# Shaping a nanobody against enoyl-CoA hydratase

The target is enoyl-CoA hydratase: MTVAAHGPVTVIGLNRPDVRNAVDRPTAQALADAFRAFDADSEASVAVLHGEHGTFCAGADLKAIASDEGNRVAADGDGPMGPTRLRLGKPVIAALTGHAVAGGLELALWADLRVAEESAVMGVFCRRWGVPLIDGGTVRLPRLIGTSRAMDLVLTGRPVSAAEALDIGLVNRVVPDGTALTAAIELATEISRFPQECMRRDRLSLLEQEGLGEEAAIRNEYDHGLVSLQAGAVAGAARFADGAGRHGSFGSAQTTEQTTEQTTEETGR

The starting binder is a 115-residue nanobody: QVQLQESGGGLVQAGGSLRLSCAASGSSIIDFDITWYRQAPGKQREWVATMYDGGWLFYASSVEGRFTLSRDNAKNTVYLQMNSLKPEDTAVYYCNLDFGIDEYWGQGTQVTVSS

The predicted pose of the binder on its target:
């Protein structure tokens, strides 16, 4: 497993090519710890999760029940894949290359956004072996694609192409092969330039509403929004008093063009 | 141990056809997902086509309509029929079998398409 910083972006990579980036017990622990460290890091804004060597993740080894060498399977604490039970305060983008299947699909679903290569495949491939989804797959998949489409994938274990995944809302972007990591870093960099308090609170409101009735969800949204408005009003007033926003130059000053230009050249999108 | 041997590559004129074969030994191919990749000199490896368990067929947009992936379980062999070949199809073609976390690669066969 690798961890690298690209300015405000933390890049976390699976690096087990001999097993197609399958997540074993030590890898699951390292992933969970890496994302906790990312969430606590004041210099980090967005994380990118990817697989090195041409595949995202083939899943977990859950075949050994009660094995000391198998993934941790317990009702409490971290999920068998590691981070899939974590509720971070910051966004995660999954860069999908090759296979994102079984527990690997569940890692991808745990991320907030998915950027897939044309040749990427997703699926509940564990259907073939009777290994269950226990890293949030039956919870998160229908939230993205609706219950009917999720049931089809869960029951059949069929493959989903990157093109279909985009059409049904399973992934947010499809990019040329070899470019998913670069495209995810570009998107992460773009997000990192926005006022982070407001973005992070809108994200939390989106995630938290799934367990609330509408009235409670709207109240929770309002509570997050008040904090954001306070922070934004203070910052905006300070910039206006300094003259930065008086003539409409306010939104163009952040280093967006330099980062966007570099990122756009590498991904072609 | 599963071993793969590709064959059927060679030199062909643009517009021509070739049929690549990938013979497996050491295990039946019946449970594997089957993929062809290609790699031209100086370029990264490119996905061409995959047959998933259950007979689901996916093709890269660059080859769809021209290439057909098939298998013969009795001969333990995978085929890639390549029609309407273009100079851009020139590459070393690799057969790949995967099952869960297990993945096996052939050594590759050269396809050269002359204009």
């Amino acid at each position: 497993m690798t961890v690298a910083a690209h300015g405000p972006v933390t890049v976390i990579g699976l690096n087990r090519p001999d097993v197609r980036n399958a997540v074993d017990r030590p890898t699951a622990q390292a992933l969970a710890d890496a994302f906790r460290a990312f969430d606590a890091d004041s210099e980090a804004s967005v994380a990118v999760l990817h697989g090195e060597h041409g595949t995202f993740c083939a899943g977990a080894d859950l075949k050994a029940i009660a094995s000391d060498e198998g993934n941790r399977v317990a009702a409490d604490g971290d999920g068998p894949m590691g981070p899939t039970r974590l509720r971070l305060g910051k966004p995660v983008i999954a860069a999908l290359t090759g296979h994102a299947v079984a527990g690997g699909l569940e890692l991808a679903l745990w991320a907030d956004l998915r950027v897939a290569e044309e040749s990427a495949v997703m699926g509940v491939f564990c259907r073939r072996w009777g290994v269950p989804l226990i890293d949030g797959g039956t919870v998160r998949l229908p939230r993205l694609i609706g219950t009917s489409r999720a049931m089809d994938l869960v029951l059949t274990g069929r493959p989903v192409s990157a093109a279909e995944a985009l059409d049904i809302g399973l992934v947010n972007r499809v990019v040329p092969d070899g470019t998913a990591l670069t495209a995810a870093i570009e998107l992460a960099t773009e997000i990192s330039r926005f006022p982070q308090e407001c973005m992070r609170r809108d994200r939390l409101s989106l995630l938290e509403q799934e367990g609330l009735g509408e009235e409670a969800a709207i109240r929770n949204e309002y509570d997050h929004g008040l904090v954001s408005l306070q922070a934004g009003a203070v910052a905006g007033a300070a910039r206006f008093a300094d003259g930065a926003g008086r003539h409409g130059s306010f939104g163009s000053a952040q280093t967006t063009e330099q980062t966007t230009e570099q990122t756009t050249e590498e991904t072609g999108r | 141990q599963v071993q793969l041997q590709e064959s059927g590559g060679g030199l062909v004129q643009a517009g021509g056809s070739l049929r690549l074969s990938c013979a497996a030994s050491g295990s039946s191919i019946i449970d594997f997902d089957i993929t062809w990749y290609r790699q031209a000199p100086g370029k990264q490896r490119e996905w061409v086509a995959t047959m998933y368990d259950g007979g689901w067929l996916f093709y890269a947009s660059s080859v769809e309509g021209r290439f057909t992936l098939s298998r013969d379980n009795a001969k333990n062999t995978v085929y890639l029929q390549m029609n309407s070949l273009k100079p851009e199809d020139t590459a070393v073609y690799y057969c790949n079998l995967d099952f869960g976390i297990d993945e096996y690669w052939g050594q590759g066969t050269q396809v050269t398409v002359s204009s």

The site combines target loops with short pieces of helix and strand. From the binder's CDR1, Asp33 forms a salt bridge with target Arg128. In CDR2, Tyr52 rests against target Val121, Phe125 and Pro159, while binder Trp56 and Phe58 cover the target loop from Arg158 to Ser161. CDR3 reaches target Val19, Arg20 and Trp129.

The structures here are computed, and every effect on binding is a prediction rather than a measurement. Residues are numbered sequentially along each chain, without an antibody scheme. Each step mutates the running best, which is initially the starting nanobody.

## CDR3 and the patch around target Phe125

If the running best acquires I101M, which way would binding move? Probably nowhere: the prediction stays about flat. Binder Ile101 touches target Val19, and the longer, flexible methionine also reaches Ala22, Asp61, Leu62 and Lys63. Binder Asp98 gains a hydrogen bond to target His99 but stops packing against Arg20. The wider reach brings no clear benefit, so isoleucine stays.

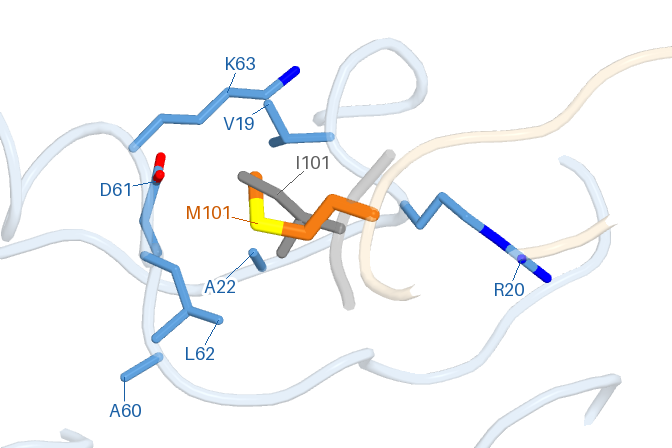
I101M, with the old side chain in gray, the new one in orange, and target residues including Val19, Ala22 and Leu62 in blue. Throughout, dashed lines are the polar contacts of just the one model drawn; the text goes by what most predictions agree on, which may be fewer bonds.

How does the Y52V/G100L/E103K variant fare against the running best? It fares far worse in the prediction and is dropped. It has no reliable pose, so only the old contacts offer clues. Valine removes the ring that meets target Phe125, leucine may crowd the backbone hydrogen bond from binder Gly100 to target Arg20, and lysine puts a positive charge where glutamate lies against that arginine.

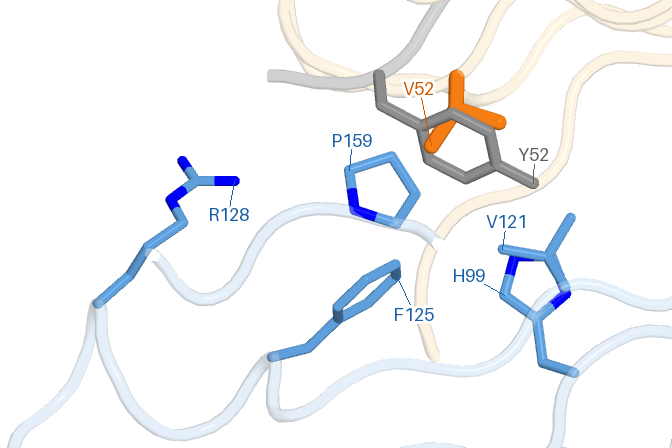
Y52V beside target His99, Val121, Phe125, Arg128 and Pro159.

Does Y52N/D98E/F99N improve, impair or maintain binding? It likely impairs it severely, and the running best stands. The variant cannot be placed with confidence. Small polar asparagines replace the rings facing target Phe125 and Trp129, while glutamate lengthens the side chain paired with target Arg20. Lost aromatic packing is a plausible cause, though the effects cannot be separated.

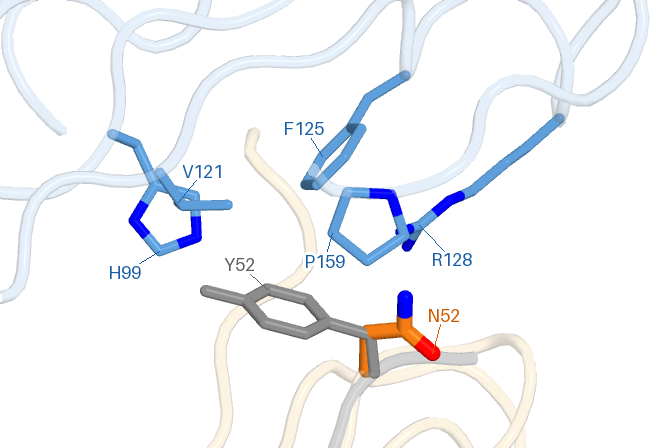
Y52N laid onto the earlier design's pose, near target Val121, Phe125 and Pro159.

Is binding preserved, improved or reduced following Y52F/F99I/I101L? It is predicted to be roughly preserved. Binder Phe52 keeps tyrosine's contacts with target Val121, Phe125 and Pro159, suggesting that the ring matters more than the hydroxyl. Binder Ile99 loses hold of target Trp129, and binder Leu101 trades target Val19 for Ala22 and Asp61. With no net gain, none of these mutations is kept.

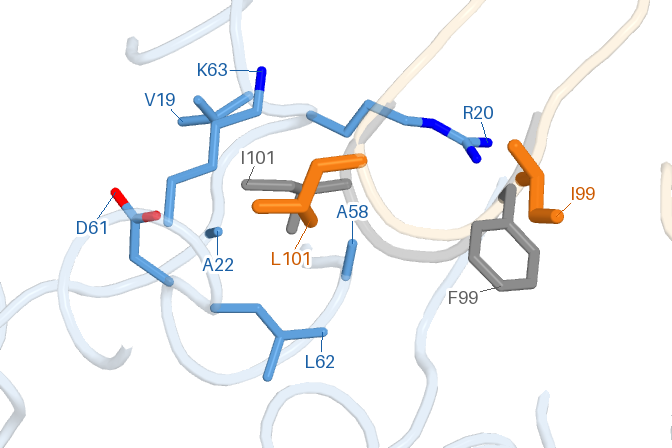
I101L and F99I, with target Val19, Arg20, Ala22 and Asp61 among the residues drawn.

Does the D33G/F99Y/E103R variant gain or lose affinity? It loses a great deal of predicted affinity and is set aside, with no dependable pose to inspect. Glycine removes the carboxylate paired with target Arg128, and arginine replaces the glutamate beside target Arg20. Both changes plausibly make the binder a poorer match for these positive side chains, while the tyrosine's part is unknown.

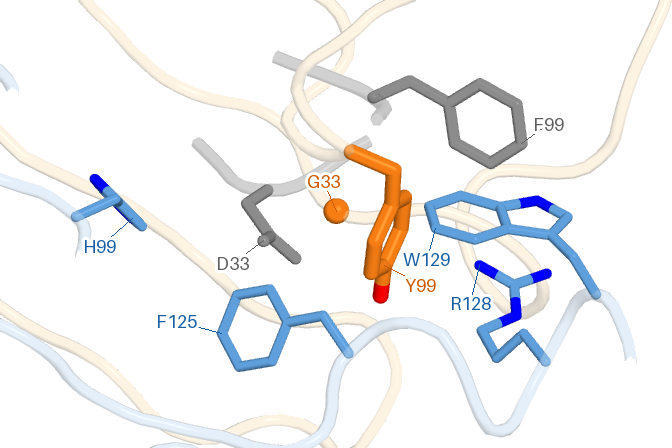
F99Y and D33G near target His99, Phe125, Arg128 and Trp129.

Does Y52K/F99Y/D102S improve or worsen binding? It sharply worsens computed binding and is not kept. Its placement is again uncertain. Binder Asp102 has no stable target contact to lose at this stage, so suspicion falls more on Lys52, which brings a flexible, charged chain to a largely nonpolar patch.

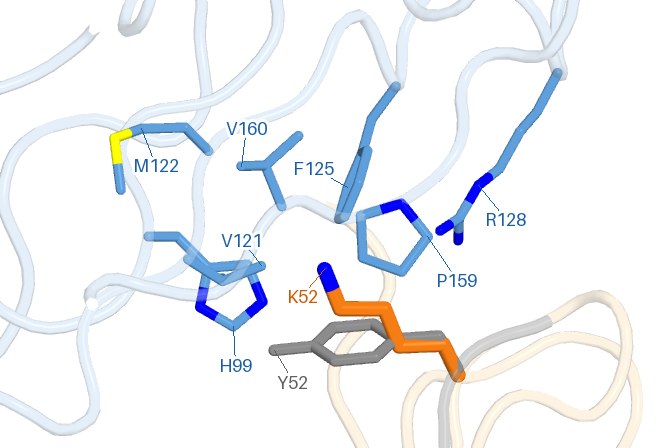
Y52K laid onto the earlier design's pose, near target Val121, Met122, Phe125 and Pro159.

## Around target Arg128 and Trp129

Suppose the running best acquires F99W: which way would binding move? Upward, by prediction. Binder Phe99 lies against target Trp129, and tryptophan keeps that contact while extending to target Arg128. The larger indole probably offers more surface to both the aromatic ring and the long arginine side chain. This mutation comes alone, so it earns the credit and joins the running best.

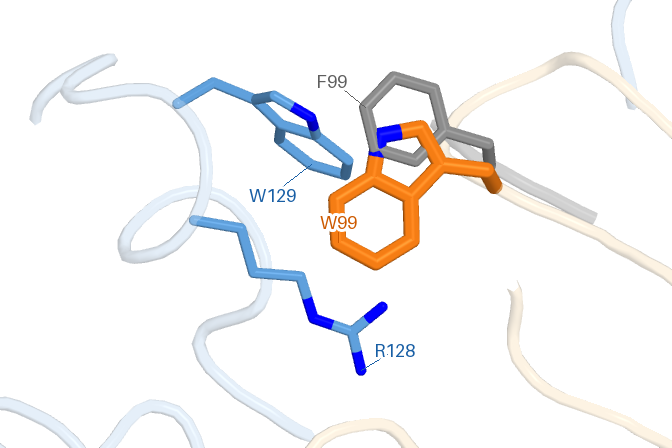
F99W beside target Arg128 and Trp129.

How does D53Y/G100S/D102W fare against this new running best? It is predicted to fare better, and all three mutations carry forward. Binder Asp53 only grazes target Arg128, whereas tyrosine settles against it. Binder Ser100 retains glycine's backbone hydrogen bond to target Arg20 and adds contact with Trp129.

Binder Asp102, which by now forms a salt bridge with target Lys63, gives way to a tryptophan lying on target Leu62. Meanwhile, binder Trp99 loses its contact with target Arg128. The new packing seems to outweigh these losses, but no single mutation can claim the gain.

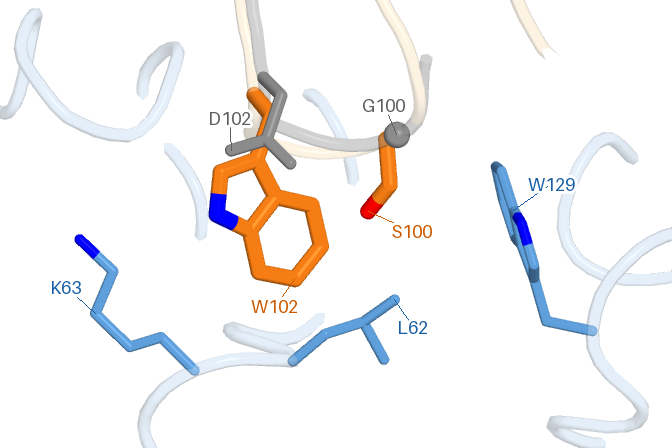
G100S and D102W with target Leu62, Lys63 and Trp129.

## CDR1 and CDR2 near target His99

Would Y52L improve, impair or maintain binding? It likely impairs it greatly, so tyrosine stays. Binder Tyr52 spans target Val121, Phe125 and Pro159, but with leucine no convincing pose emerges. Since phenylalanine is tolerated in an earlier combination, this patch appears to need a broad, flat ring, which a branched hydrophobic chain cannot supply.

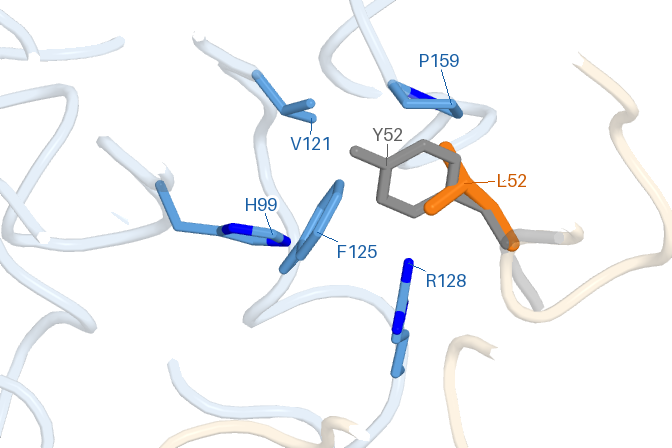
Y52L near target Val121, Phe125 and Pro159.

Is binding preserved, improved or reduced following D33Q? It is strongly reduced in the prediction, and aspartate remains. Neutral glutamine exchanges the salt bridge with target Arg128 for a hydrogen bond to target His99. Binder Asp31 picks up a backbone hydrogen bond to that arginine, while binder Asp98 and Glu103 stop packing against target Arg20. The new hydrogen bonds apparently cannot make up for the lost charge pair and packing.

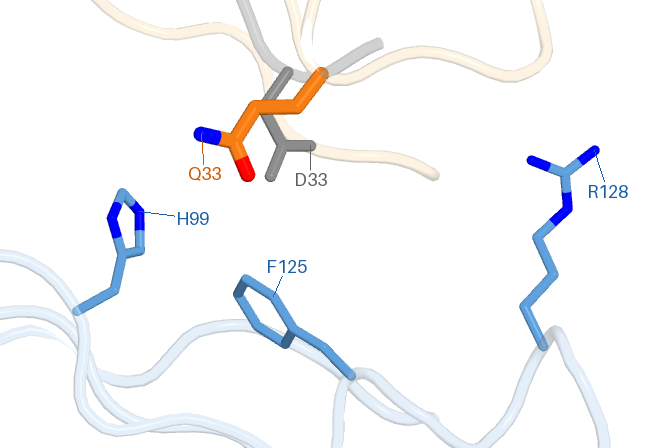
D33Q with target His99, Phe125 and Arg128.

## The target loops at Arg20 and Pro159

Does the F58L/D98A/I101V variant gain or lose affinity? It gains predicted affinity and becomes the running best. Binder Leu58 keeps target Pro159 and Ser161 but lets go of Val160. Binder Ala98 gives up the salt bridge with target Arg20 and merely brushes it, while binder Val101 meets target Val19 and Lys63 just as isoleucine does.

The new contacts appear elsewhere: binder Tyr52 now touches and hydrogen-bonds to target His99, and binder Ser100 reaches target Leu62. Smaller side chains may let the loops seat more closely, though each mutation's share is unknown.

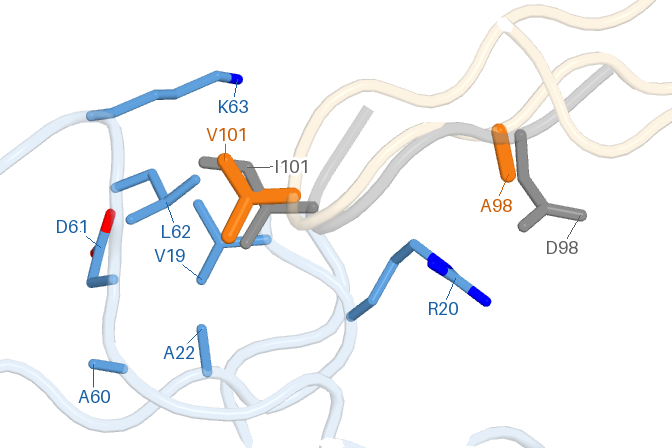
I101V and D98A near target Val19, Arg20, Leu62 and Lys63.

Does A98Y improve or worsen binding? It worsens modeled binding by a wide margin, so alanine stays. Tyrosine packs against target Arg20 where alanine hardly reaches, so the contacts alone do not explain the drop. One possibility is that a position that accommodates aspartate or alanine has too little room for a ring.

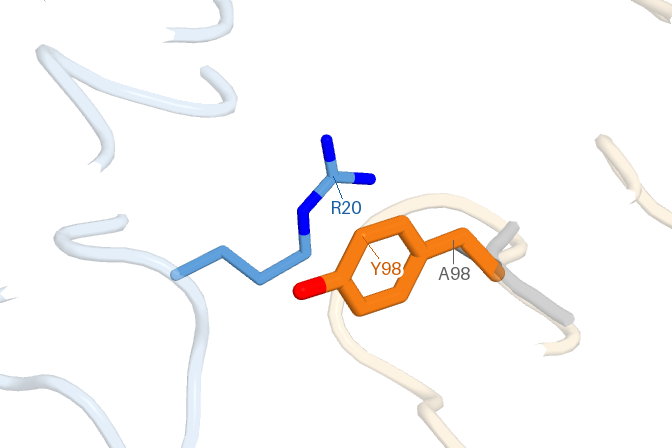
A98Y beside target Arg20.

## Across the site, from target Leu62 to Pro159

If the running best acquires D33W/Y53L/S100Y, where would binding go? Steeply downward, most likely, and the variant is dropped. Binder Trp33 meets target His99 and Phe125 but forfeits the salt bridge with Arg128, which binder Leu53 still touches.

Binder Tyr100 keeps serine's contacts, adds packing on target Ala58, Ala60 and Asp61, and hydrogen-bonds to the target backbone from Ala60 to Leu62. Yet binder Val101, Trp102 and Glu103 lose their contacts with target Lys63, Leu62 and Arg20, respectively. The bulky tyrosine may gain its foothold by displacing its neighbors.

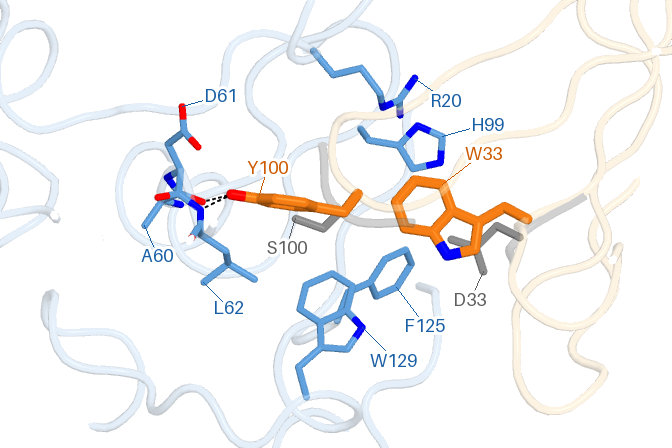
S100Y and D33W with target Arg20, Ala60, Asp61, Leu62, His99 and Phe125.

How does D33E/Y53N/L58G fare against the running best? It is computed to fare far worse and is not adopted. Binder Glu33 keeps the negative charge but contacts target His99 instead of pairing with Arg128, and binder Tyr52 loses its hold on that histidine. Binder Asn53 still touches target Arg128 and adds a backbone hydrogen bond, while binder Gly58 loses target Pro159 and Ser161. Length may matter alongside charge at position 33, although the other mutations could also be responsible.

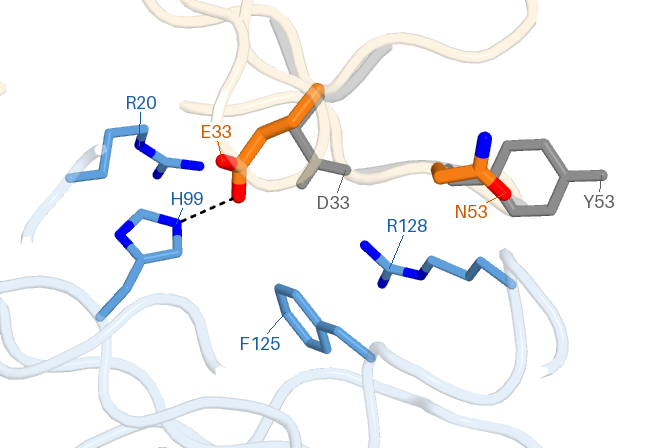
D33E and Y53N with target Arg20, His99, Phe125 and Arg128.

Does Y52N alone improve, impair or maintain binding? It likely impairs it heavily, and tyrosine is retained. Binder Tyr52 now engages target His99 as well as Val121, Phe125 and Pro159, whereas the asparagine variant yields no trustworthy pose. An amide can form hydrogen bonds, but it is probably too short and polar to stand in for the ring.

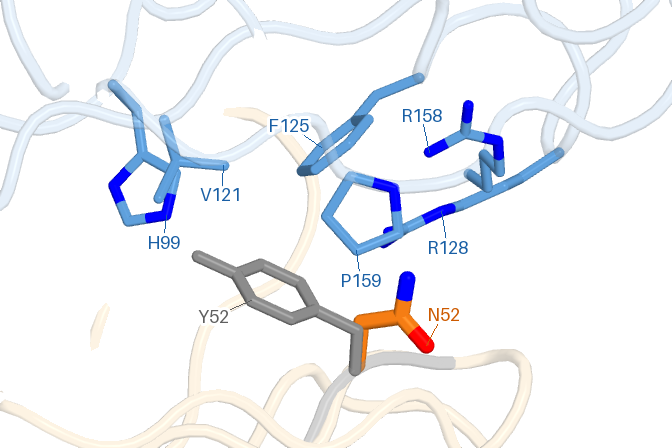
Y52N laid onto the earlier design's pose, near target His99, Val121, Phe125 and Pro159.

Is binding preserved, improved or reduced following Y52T/L58F/S100T? It is predicted to be much reduced, leaving the running best unchanged. Binder Phe58 and Thr100 keep the partners of the residues they replace, and binder Asp33 gains a hydrogen bond to target His99. Binder Thr52, however, reaches only target Pro159, losing His99, Val121 and Phe125. The missing ring is the likeliest cause, consistent with the single mutations at that position.

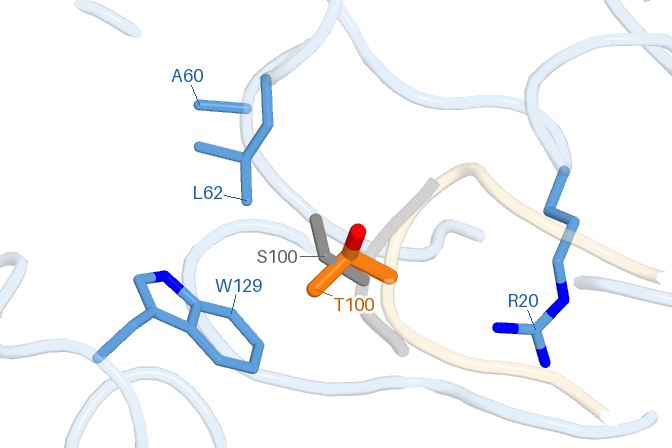
S100T with target Arg20, Ala60, Leu62 and Trp129.

## The whole interface

The overall best design carries D53Y/F58L/D98A/F99W/G100S/I101V/D102W. It has a confidently modeled interface and is predicted to bind far better than the starting nanobody.

Its sequence is: QVQLQESGGGLVQAGGSLRLSCAASGSSIIDFDITWYRQAPGKQREWVATMYYGGWLLYASSVEGRFTLSRDNAKNTVYLQMNSLKPEDTAVYYCNLAWSVWEYWGQGTQVTVSS

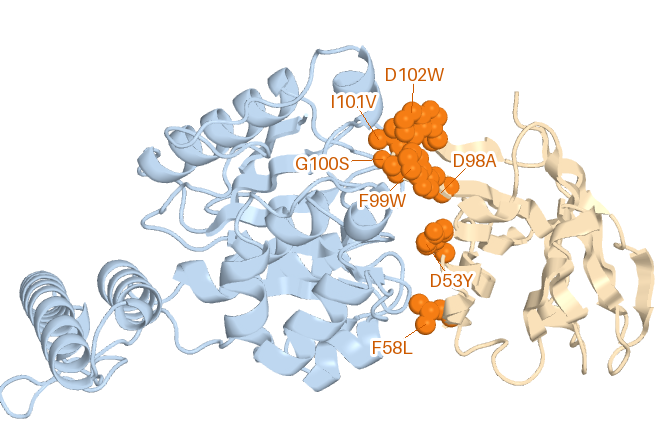
The final complex, with the target in pale blue, the binder in pale orange, and side chains that differ from the start as orange spheres.

The predictions favor keeping two anchors on the binder. One is an aromatic ring at position 52, lying across target Val121, Phe125 and Pro159, where tyrosine can also hydrogen-bond to target His99. The other is aspartate at position 33, paired with target Arg128. Every variant that gives up either anchor is predicted to bind far worse.

Around these anchors, the predictions favor broad packing surfaces. Tryptophan at binder position 99, against target Trp129, is the only gain traced to a single mutation. Binder Tyr53 on target Arg128, Ser100 beside target Arg20 and Trp129, and Trp102 on target Leu62 and Lys63 are favored as a group. So are the binder's compact Leu58, Ala98 and Val101, even at the cost of a salt bridge.

The predictions argue against nonaromatic residues at binder position 52, replacements for Asp33 and a bulky ring at 98. More tentatively, because these changes come only in combinations, they also discourage large side chains at 100 and a positive charge at 103, next to target Arg20.